Tuning a nanobody against a leucine-rich repeat protein

The starting design is a nanobody (VHH) that lays its CDR2 loop and nearby framework across the strands and loops of its target, a leucine rich repeat-containing protein from Candidatus Electronema aureum, while CDR3 reaches toward a helical patch.

Target: MSKEEALRRIKEAAETGATELNLDFQKLTELPLELFQLTNLTCLALVHNHLTSLPPEIVQLTNLRELWLYGNPLTSPPIEIAYKGIKAIREYFAAAKEGTKE

Starting nanobody: QVQLVESGGGLVQAGGSLRLSCAASGATISSLIVTWFRQAPGKEREFVAAVASSSRFTTYLPSVKGRFTISRDNAKNTVYLQMSSLKPEDTAVYYCGGDSPPDNLLKLPIDYWGQGTQVTVSS

Backbone model:
């Protein structure tokens, strides 16, 4: 049910070119891949879901300035990294993606 | 130094309304993500609503969505929580918090907290 509602909101955001998306309280255990096509987003709220990790694709949201993660059981990125904000999260994934040097 | 001061709490009958204010000094409210939390006796502090630092973006606890409205008045350096259709289960001390270089809302404690304002809803 909540994944269907999240997909509905994502589709609406894509159609309207929205810069803000609220997916709070949707019981998500993972983020729908369609989310990462919303490159106009500046604010993404994911408060009180069941996310244990953020996928590396989150860095595709290059305009993102506010990412609201309160109330998720995150272990990746480590909570101390996520506390420092979206810039630190991007750096974490850049460092973890050590491959492709030369 | 940054201070947040809540006001507007009180005793109200079920079905009634209150507007809480979170006034900032020492910082511009528009530079903060502002969050309202509440805590009833014997319970953990609960997220209620938040408003973005850079936009009109808002987020609500599902049980208050449609009844509460968070808003920002930058000219008055104040964030409001308009509470309507109040229920006895809304009884709590309400706190505003601000996160002053926020690019996410992940954790408690937030950078700045107010002292709290009591809201009591009688049946």
């Amino acid at each position: 049910m909540s994944k269907e509602e999240a997909l509905r909101r994502i589709k609406e955001a894509a159609e309207t070119g929205a810069t803000e998306l609220n997916l709070d309280f949707q019981k998500l255990t993972e983020l729908p891949l369609e989310l990462f096509q919303l490159t106009n987003l500046t604010c993404l709220a994911l408060v009180h879901n069941h996310l244990t990790s953020l996928p590396p694709e989150i860095v595709q949201l290059t305009n993102l300035r506010e990412l609201w993660l309160y109330g998720n059981p995150l272990t990746s990125p480590p909570i101390e990294i996520a506390y420092k904000g979206i810039k630190a999260i991007r750096e974490y994934f850049a460092a973890a993606k050590e491959g492709t040097k030369e | 130094q940054v201070q947040l001061v809540e006001s507007g709490g009180g005793l109200v009958q079920a079905g009634g309304s209150l507007r809480l204010s979170c006034a900032a000094s020492g910082a511009t409210i528009s530079s903060l993500i502002v969050t309202w939390f509440r805590q009833a006796p014997g319970k953990e502090r609960e997220f209620v609503a938040a408003v973005a630092s850079s936009s009109r973006f808002t987020t609500y606890l599902p049980s208050v969505k449609g009844r509460f409205t968070i808003s920002r008045d930058n000219a008055k350096n104040t964030v409001y929580l308009q509470m309507s259709s109040l229920k006895p289960e809304d009884t709590a001390v309400y706190y505003c918090g601000g996160d002053s270089p926020p690019d996410n809302l992940l954790k408690l404690p937030i950078d700045y907290w107010g002292q709290g304002t009591q809201v009591t809803v009688s049946s």

Residues are numbered sequentially along each chain, not by an antibody scheme. The binder's Ile33, Ala50, Ala52, Phe57 and Thr59 surround the target's Trp68, and its Ser53, Ser55 and Thr59 form hydrogen bonds to the target's Glu66, Glu20 and Asp24, respectively. Framework residues cover target Phe25 and Tyr70.

Every structure and binding outcome here is computed rather than measured. Each mutant is made from the best design so far, called the reference, and compared with it.

1. Problem: What do S54W in CDR2 and N104L and L105W in CDR3 do together? Solution: They are predicted to be neutral, so the reference stays. Binder Trp54 presses more closely on target Arg65 and Glu66, and Trp105 turns a glancing contact into packing against target Leu67, Leu69, Gly85, Ile86 and Ile89. Binder Leu104 remains peripheral. The contacts do not explain why the added packing brings no gain.

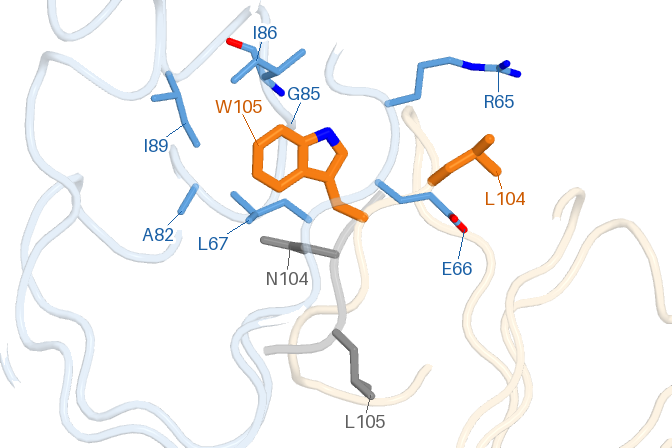
L105W and N104L near target Leu67, Gly85, Ile86 and Ile89, with the old binder laid onto the new pose, old side chains gray, new ones orange and target residues blue. Only one of the repeated predictions is pictured each time, with dashes for its possible hydrogen bonds; only those that persist from model to model count as bonds in the text.

2. Problem: How does F57I in CDR2 fare alongside D103Y in CDR3? Solution: Predicted affinity decreases. Binder Ile57 keeps target Glu20, Cys43 and Trp68 but loses Leu21, Asn22 and Ala45, which the broader ring reaches. Binder Tyr103 gives up the aspartate's packing and its hydrogen bond to the backbone of target Ile86. Either loss could be responsible.

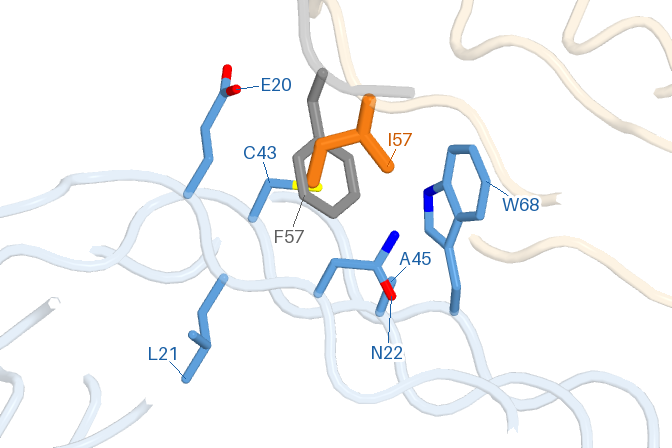
F57I among target Glu20, Leu21, Asn22, Cys43, Ala45 and Trp68.

3. Problem: What happens with F57S alone? Solution: The mutant is predicted to bind worse. It cannot be placed reliably on the target, so its contacts are unknown. A small, polar serine probably cannot cover the stretch of target strands that phenylalanine spans.

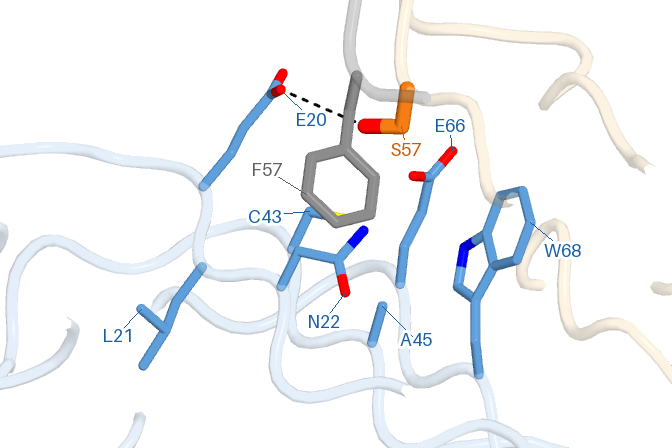
F57S with target Glu20, Asn22, Cys43 and Trp68.

4. Problem: What follows from S53P in CDR2 and L106K in CDR3? Solution: The predicted effect is strongly negative, and the binding mode becomes uncertain. Binder Ser53 bonds to target Glu66 through both backbone and side chain, whereas proline has neither an amide hydrogen nor a hydroxyl. Binder Lys106 also puts a charge where leucine grazes target Leu69 and Tyr70. Both changes may contribute.

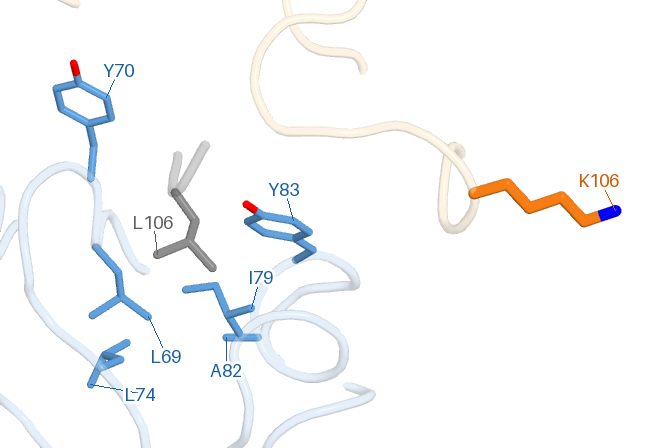
L106K laid onto the earlier design's pose, near target Leu69, Tyr70, Ile79 and Tyr83.

5. Problem: How does the design respond to V51P and S54D, both in CDR2? Solution: It underperforms badly in silico, with no dependable placement. The original residues only brush the target, Val51 at its Trp68 and Ser54 at its Arg65 and Glu66. Proline may distort CDR2, and aspartate may repel that glutamate, but neither is tested alone.

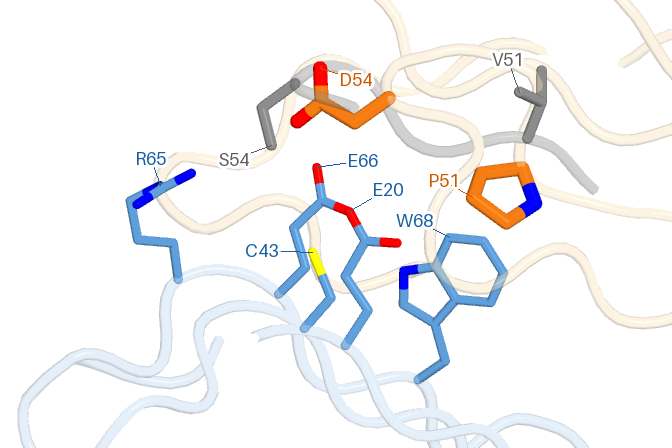
S54D and V51P laid onto the earlier design's pose, near target Arg65, Glu66 and Trp68.

6. Problem: What is the effect of S55H in CDR2? Solution: Predicted affinity is about the same, and the reference is kept. The serine's hydrogen bond to target Glu20 disappears, and histidine finds no lasting partner, which suggests that this bond is dispensable.

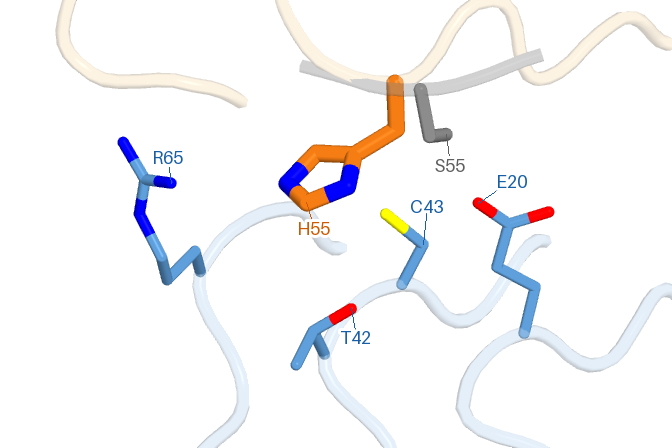
S55H beside target Glu20, Thr42, Cys43 and Arg65.

7. Problem: What comes of A50L and S55L in CDR2? Solution: The pair is predicted to be highly deleterious, leaving no trustworthy model of the complex. Binder Ala50 lies against target Trp68, where leucine may not fit. The bond from binder Ser55 to target Glu20 is also forfeited, but the previous mutant tolerates that, so crowding is the likelier cause.

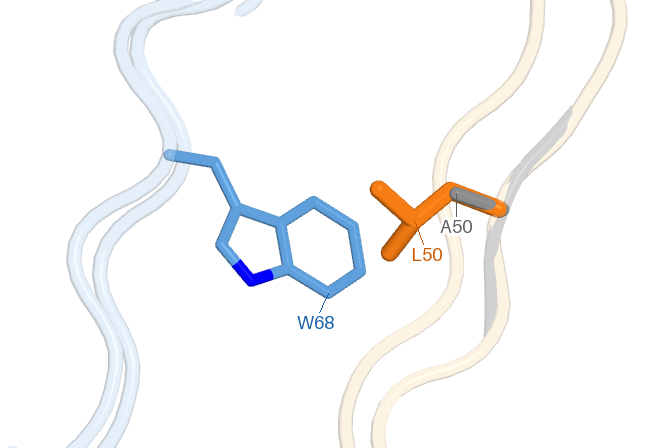
A50L laid onto the earlier design's pose, beside target Trp68.

8. Problem: Where does L108V in CDR3 lead? Solution: The predicted effect is neutral, and the change is not adopted. Leucine and valine both rest against target Tyr70, so either hydrophobic side chain seems to serve.

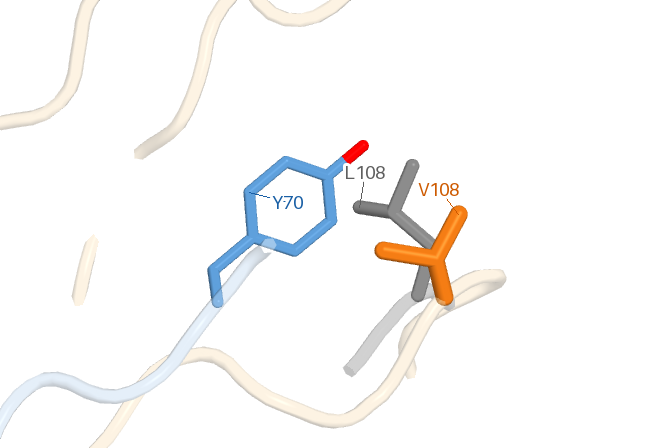
L108V next to target Tyr70.

9. Problem: How does A50V perform by itself? Solution: It lowers predicted affinity, and the binder's position is no longer well defined. Alanine's single methyl group already meets target Trp68. As with leucine, a plausible reading is that there is too little room beside the ring for a branched side chain.

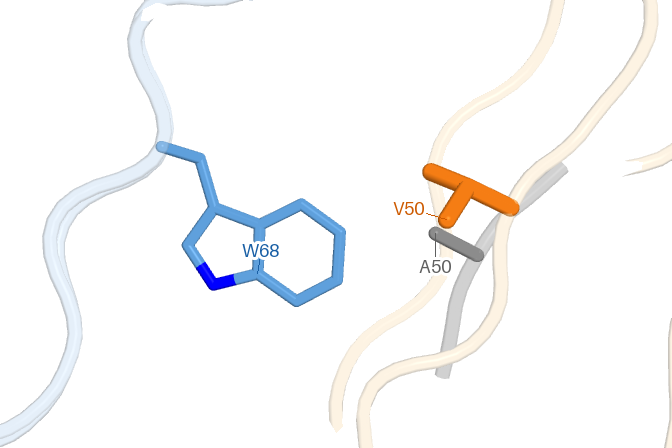
A50V beside target Trp68.

10. Problem: What results from I33K in CDR1 with F57H in CDR2? Solution: This mutant is predicted to bind worse, and its docking is unresolved. Binder Ile33 and Phe57 both give target Trp68 a nonpolar surface to lean on. Lysine and histidine are more polar and probably suit the ring less well, though their shares cannot be separated.

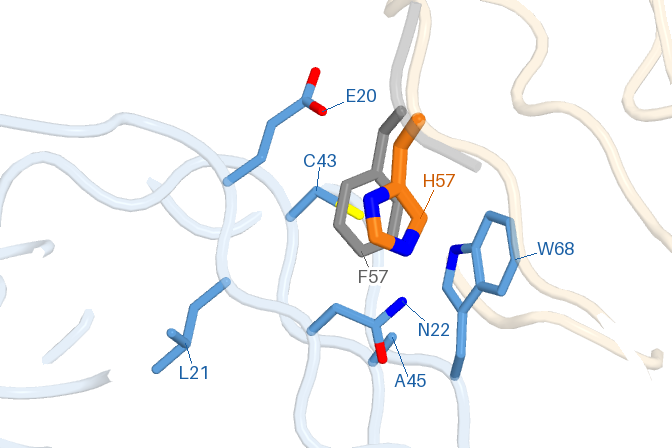
F57H with target Glu20, Cys43, Ala45 and Trp68.

11. Problem: How do A52S in CDR2 and N104V and K107D in CDR3 compare with the reference? Solution: Predicted affinity increases, and this mutant becomes the reference. Binder Ser52 trades packing on target Trp68 for a hydrogen bond to Glu66. Binder Val104 nestles against target Leu69, Gly85 and Ile86, a nonpolar patch that should suit it better than asparagine. Binder Asp107 leaves target Tyr83 for Tyr70 and bonds to the backbone of Gly71. CDR3 appears to shift, as its Leu105 replaces Leu108 on target Tyr70. No single change can take the credit.

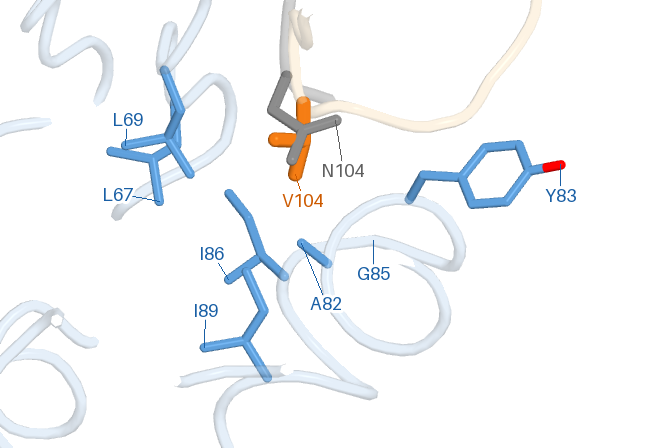
N104V among target Leu69, Gly85, Ile86 and Ile89.

12. Problem: What do P102M, L106W and D107Q do in CDR3? Solution: Together they are predicted to be deleterious. In the reference, binder Leu106 now sits against target Leu69, Ile79, Ala82 and Tyr83. Tryptophan adds target Leu74 and Pro77 but loses Tyr83. Binder Gln107 meets target Ile79, giving up Tyr70 and the Gly71 bond, while binder residue 102 stays off the interface. The losses may outweigh the new packing.

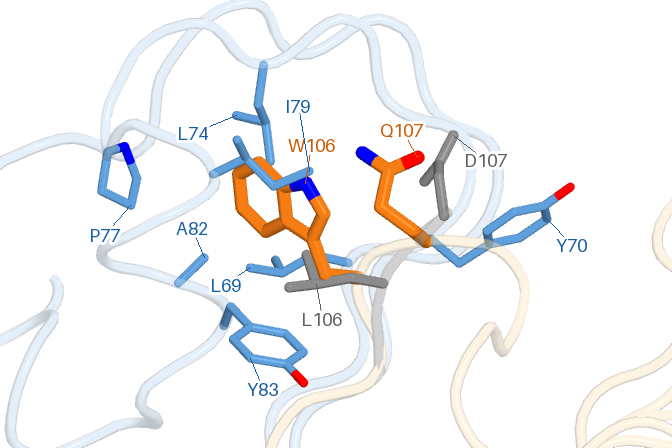
L106W and D107Q with target Leu69, Tyr70, Leu74, Pro77, Ile79 and Tyr83.

13. Problem: How does I33L in CDR1 fare with P102S in CDR3? Solution: The mutant underperforms in silico. Binder Leu33 still touches target Trp68 but loses Glu66, and binder residue 102 has no persistent contact in either form. Isoleucine's branching may fit better, although removing proline could also loosen CDR3.

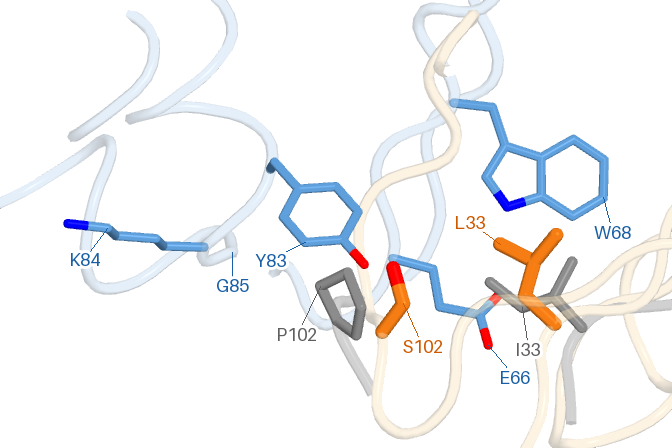
I33L and P102S with target Glu66, Trp68, Tyr83 and Gly85.

14. Problem: What about I33S alone? Solution: The predicted effect is negative. Serine only skims target Glu66 and Trp68, where isoleucine fits closely. This isolated change suggests that binder position 33 needs nonpolar bulk.

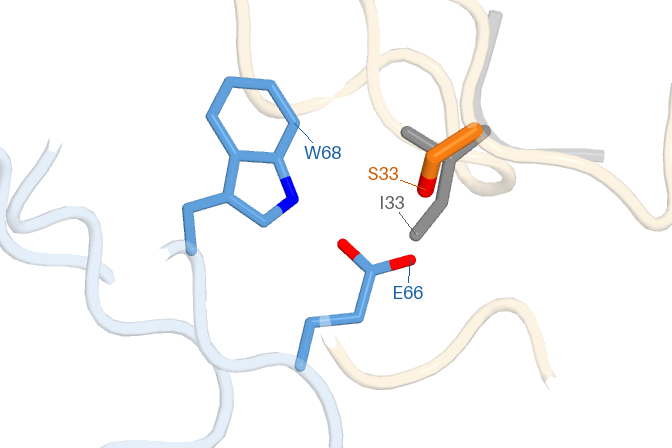
I33S beside target Glu66 and Trp68.

15. Problem: What happens when CDR3 takes L108G and P109S? Solution: The mutant is predicted to bind better, and both changes carry forward. Binder Gly108 largely lets go of target Tyr83, while Ser109 takes up that contact, which proline does not make. Binder Thr58 gains a backbone hydrogen bond to target Asn22, and binder Val104 loses target Leu69. A more flexible loop may settle more easily against the helix.

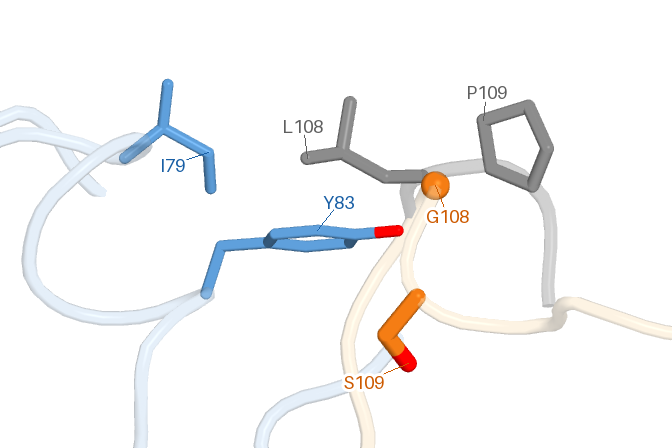
L108G and P109S near target Ile79 and Tyr83.

16. Problem: What does D99L in CDR3 do? Solution: It is predicted to be beneficial and joins the reference. Neither side chain has a stable target contact, and the only difference elsewhere is that binder Phe47 loses target His48. The contacts do not explain the gain.

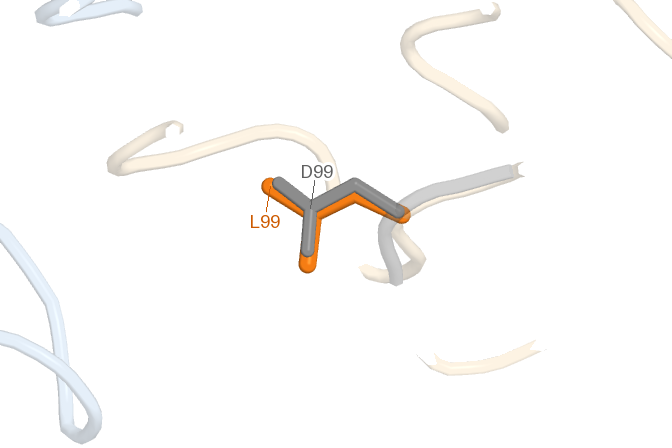
D99L, with no target residue close enough to draw.

17. Problem: What does R56S in CDR2 do? Solution: Predicted affinity is essentially unchanged, so the reference keeps its arginine. Neither residue engages the target consistently, which fits a position that contributes little.

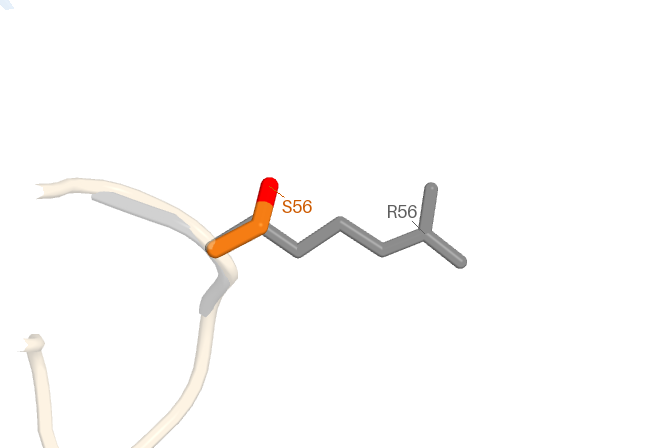
R56S, with no target residue near enough to show.

18. Problem: How do T58A in CDR2 and L106I in CDR3 perform together? Solution: The mutant outperforms the reference in silico and replaces it. Binder Ala58 loses the backbone bond to target Asn22, but its neighbor Thr59 now packs there. Binder Ile106 keeps target Leu69, Ile79 and Tyr83 while dropping Ala82. Binder Phe47 gains target Phe25, and binder Leu105 loses its packing with target Tyr70. A subtle reseating may be responsible, but neither change is isolated.

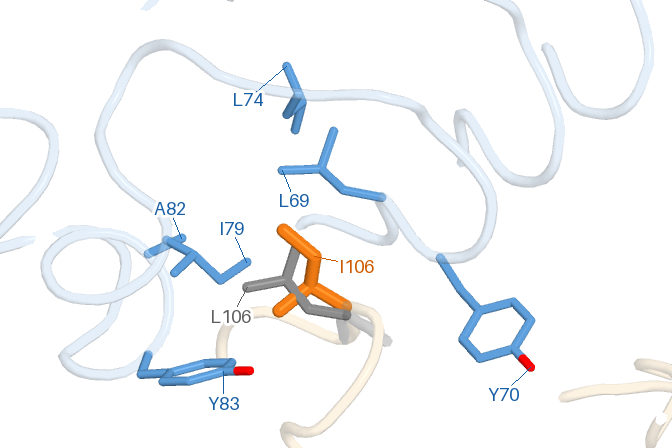
L106I among target Leu69, Ile79, Ala82 and Tyr83.

19. Problem: What follows from S109A in CDR3? Solution: Predicted affinity decreases. Alanine still meets target Tyr83, but binder Phe47 and Thr59 lose their packing with target Phe25 and Asn22, respectively. The serine hydroxyl may help set the binder's orientation, though no local contact shows how.

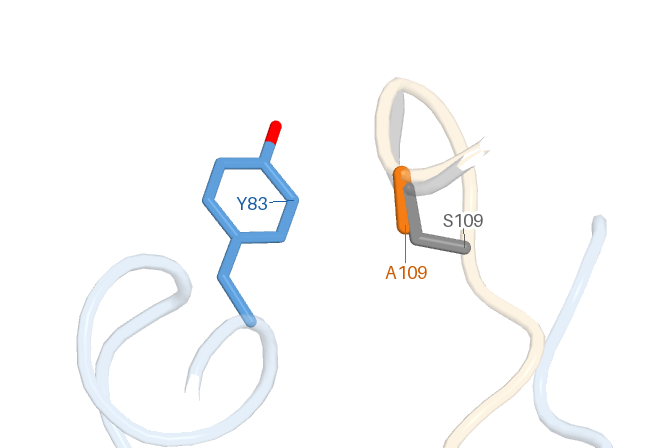
S109A next to target Tyr83.

The best design is mutant 18, which carries A52S, T58A, D99L, N104V, L106I, K107D, L108G and P109S. It is predicted to bind far better than the start, and its interface is modelled with confidence.

Final nanobody: QVQLVESGGGLVQAGGSLRLSCAASGATISSLIVTWFRQAPGKEREFVAAVSSSSRFATYLPSVKGRFTISRDNAKNTVYLQMSSLKPEDTAVYYCGGLSPPDVLIDGSIDYWGQGTQVTVSS

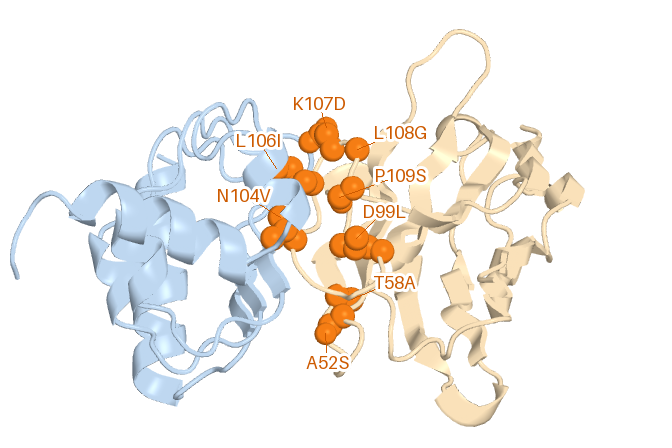
The whole final complex, with the target pale blue, the binder pale orange and side chains that differ from the start as orange spheres.

On the target's strands, the predictions favor a close nonpolar fit around Trp68, supplied by the binder's branched Ile33, small Ala50 and broad, aromatic Phe57. The target's acidic residues pair with small hydroxyl side chains: binder Ser52 and Ser53 with Glu66, and binder Thr59 with Asp24. The framework's Phe37, Phe47, Leu61 and Pro62 cover target Tyr70 and Phe25, though no mutant tests them.

In CDR3, the favored design places medium-sized aliphatic residues, Val104 and Ile106, against the helical patch. Binder Asp103 and Asp107 bond to the target backbone at Ile86 and Gly71, the backbone of binder Leu105 pairs with that of target Leu67, Leu69 and Tyr70, and binder Ser109, following Gly108, meets target Tyr83. Several of these residues arrive in groups, so their separate worth is uncertain. Binder Leu99 is favored without a steady target contact.

The predictions argue against enlarging binder position 50, making positions 33 or 57 small or polar, and swapping Ser109 for alanine. On the evidence of combined changes, they also disfavor proline at binder positions 51 and 53 and replacing the aspartates at 103 and 107. Adding large side chains for extra contact brings no predicted gain in these mutants.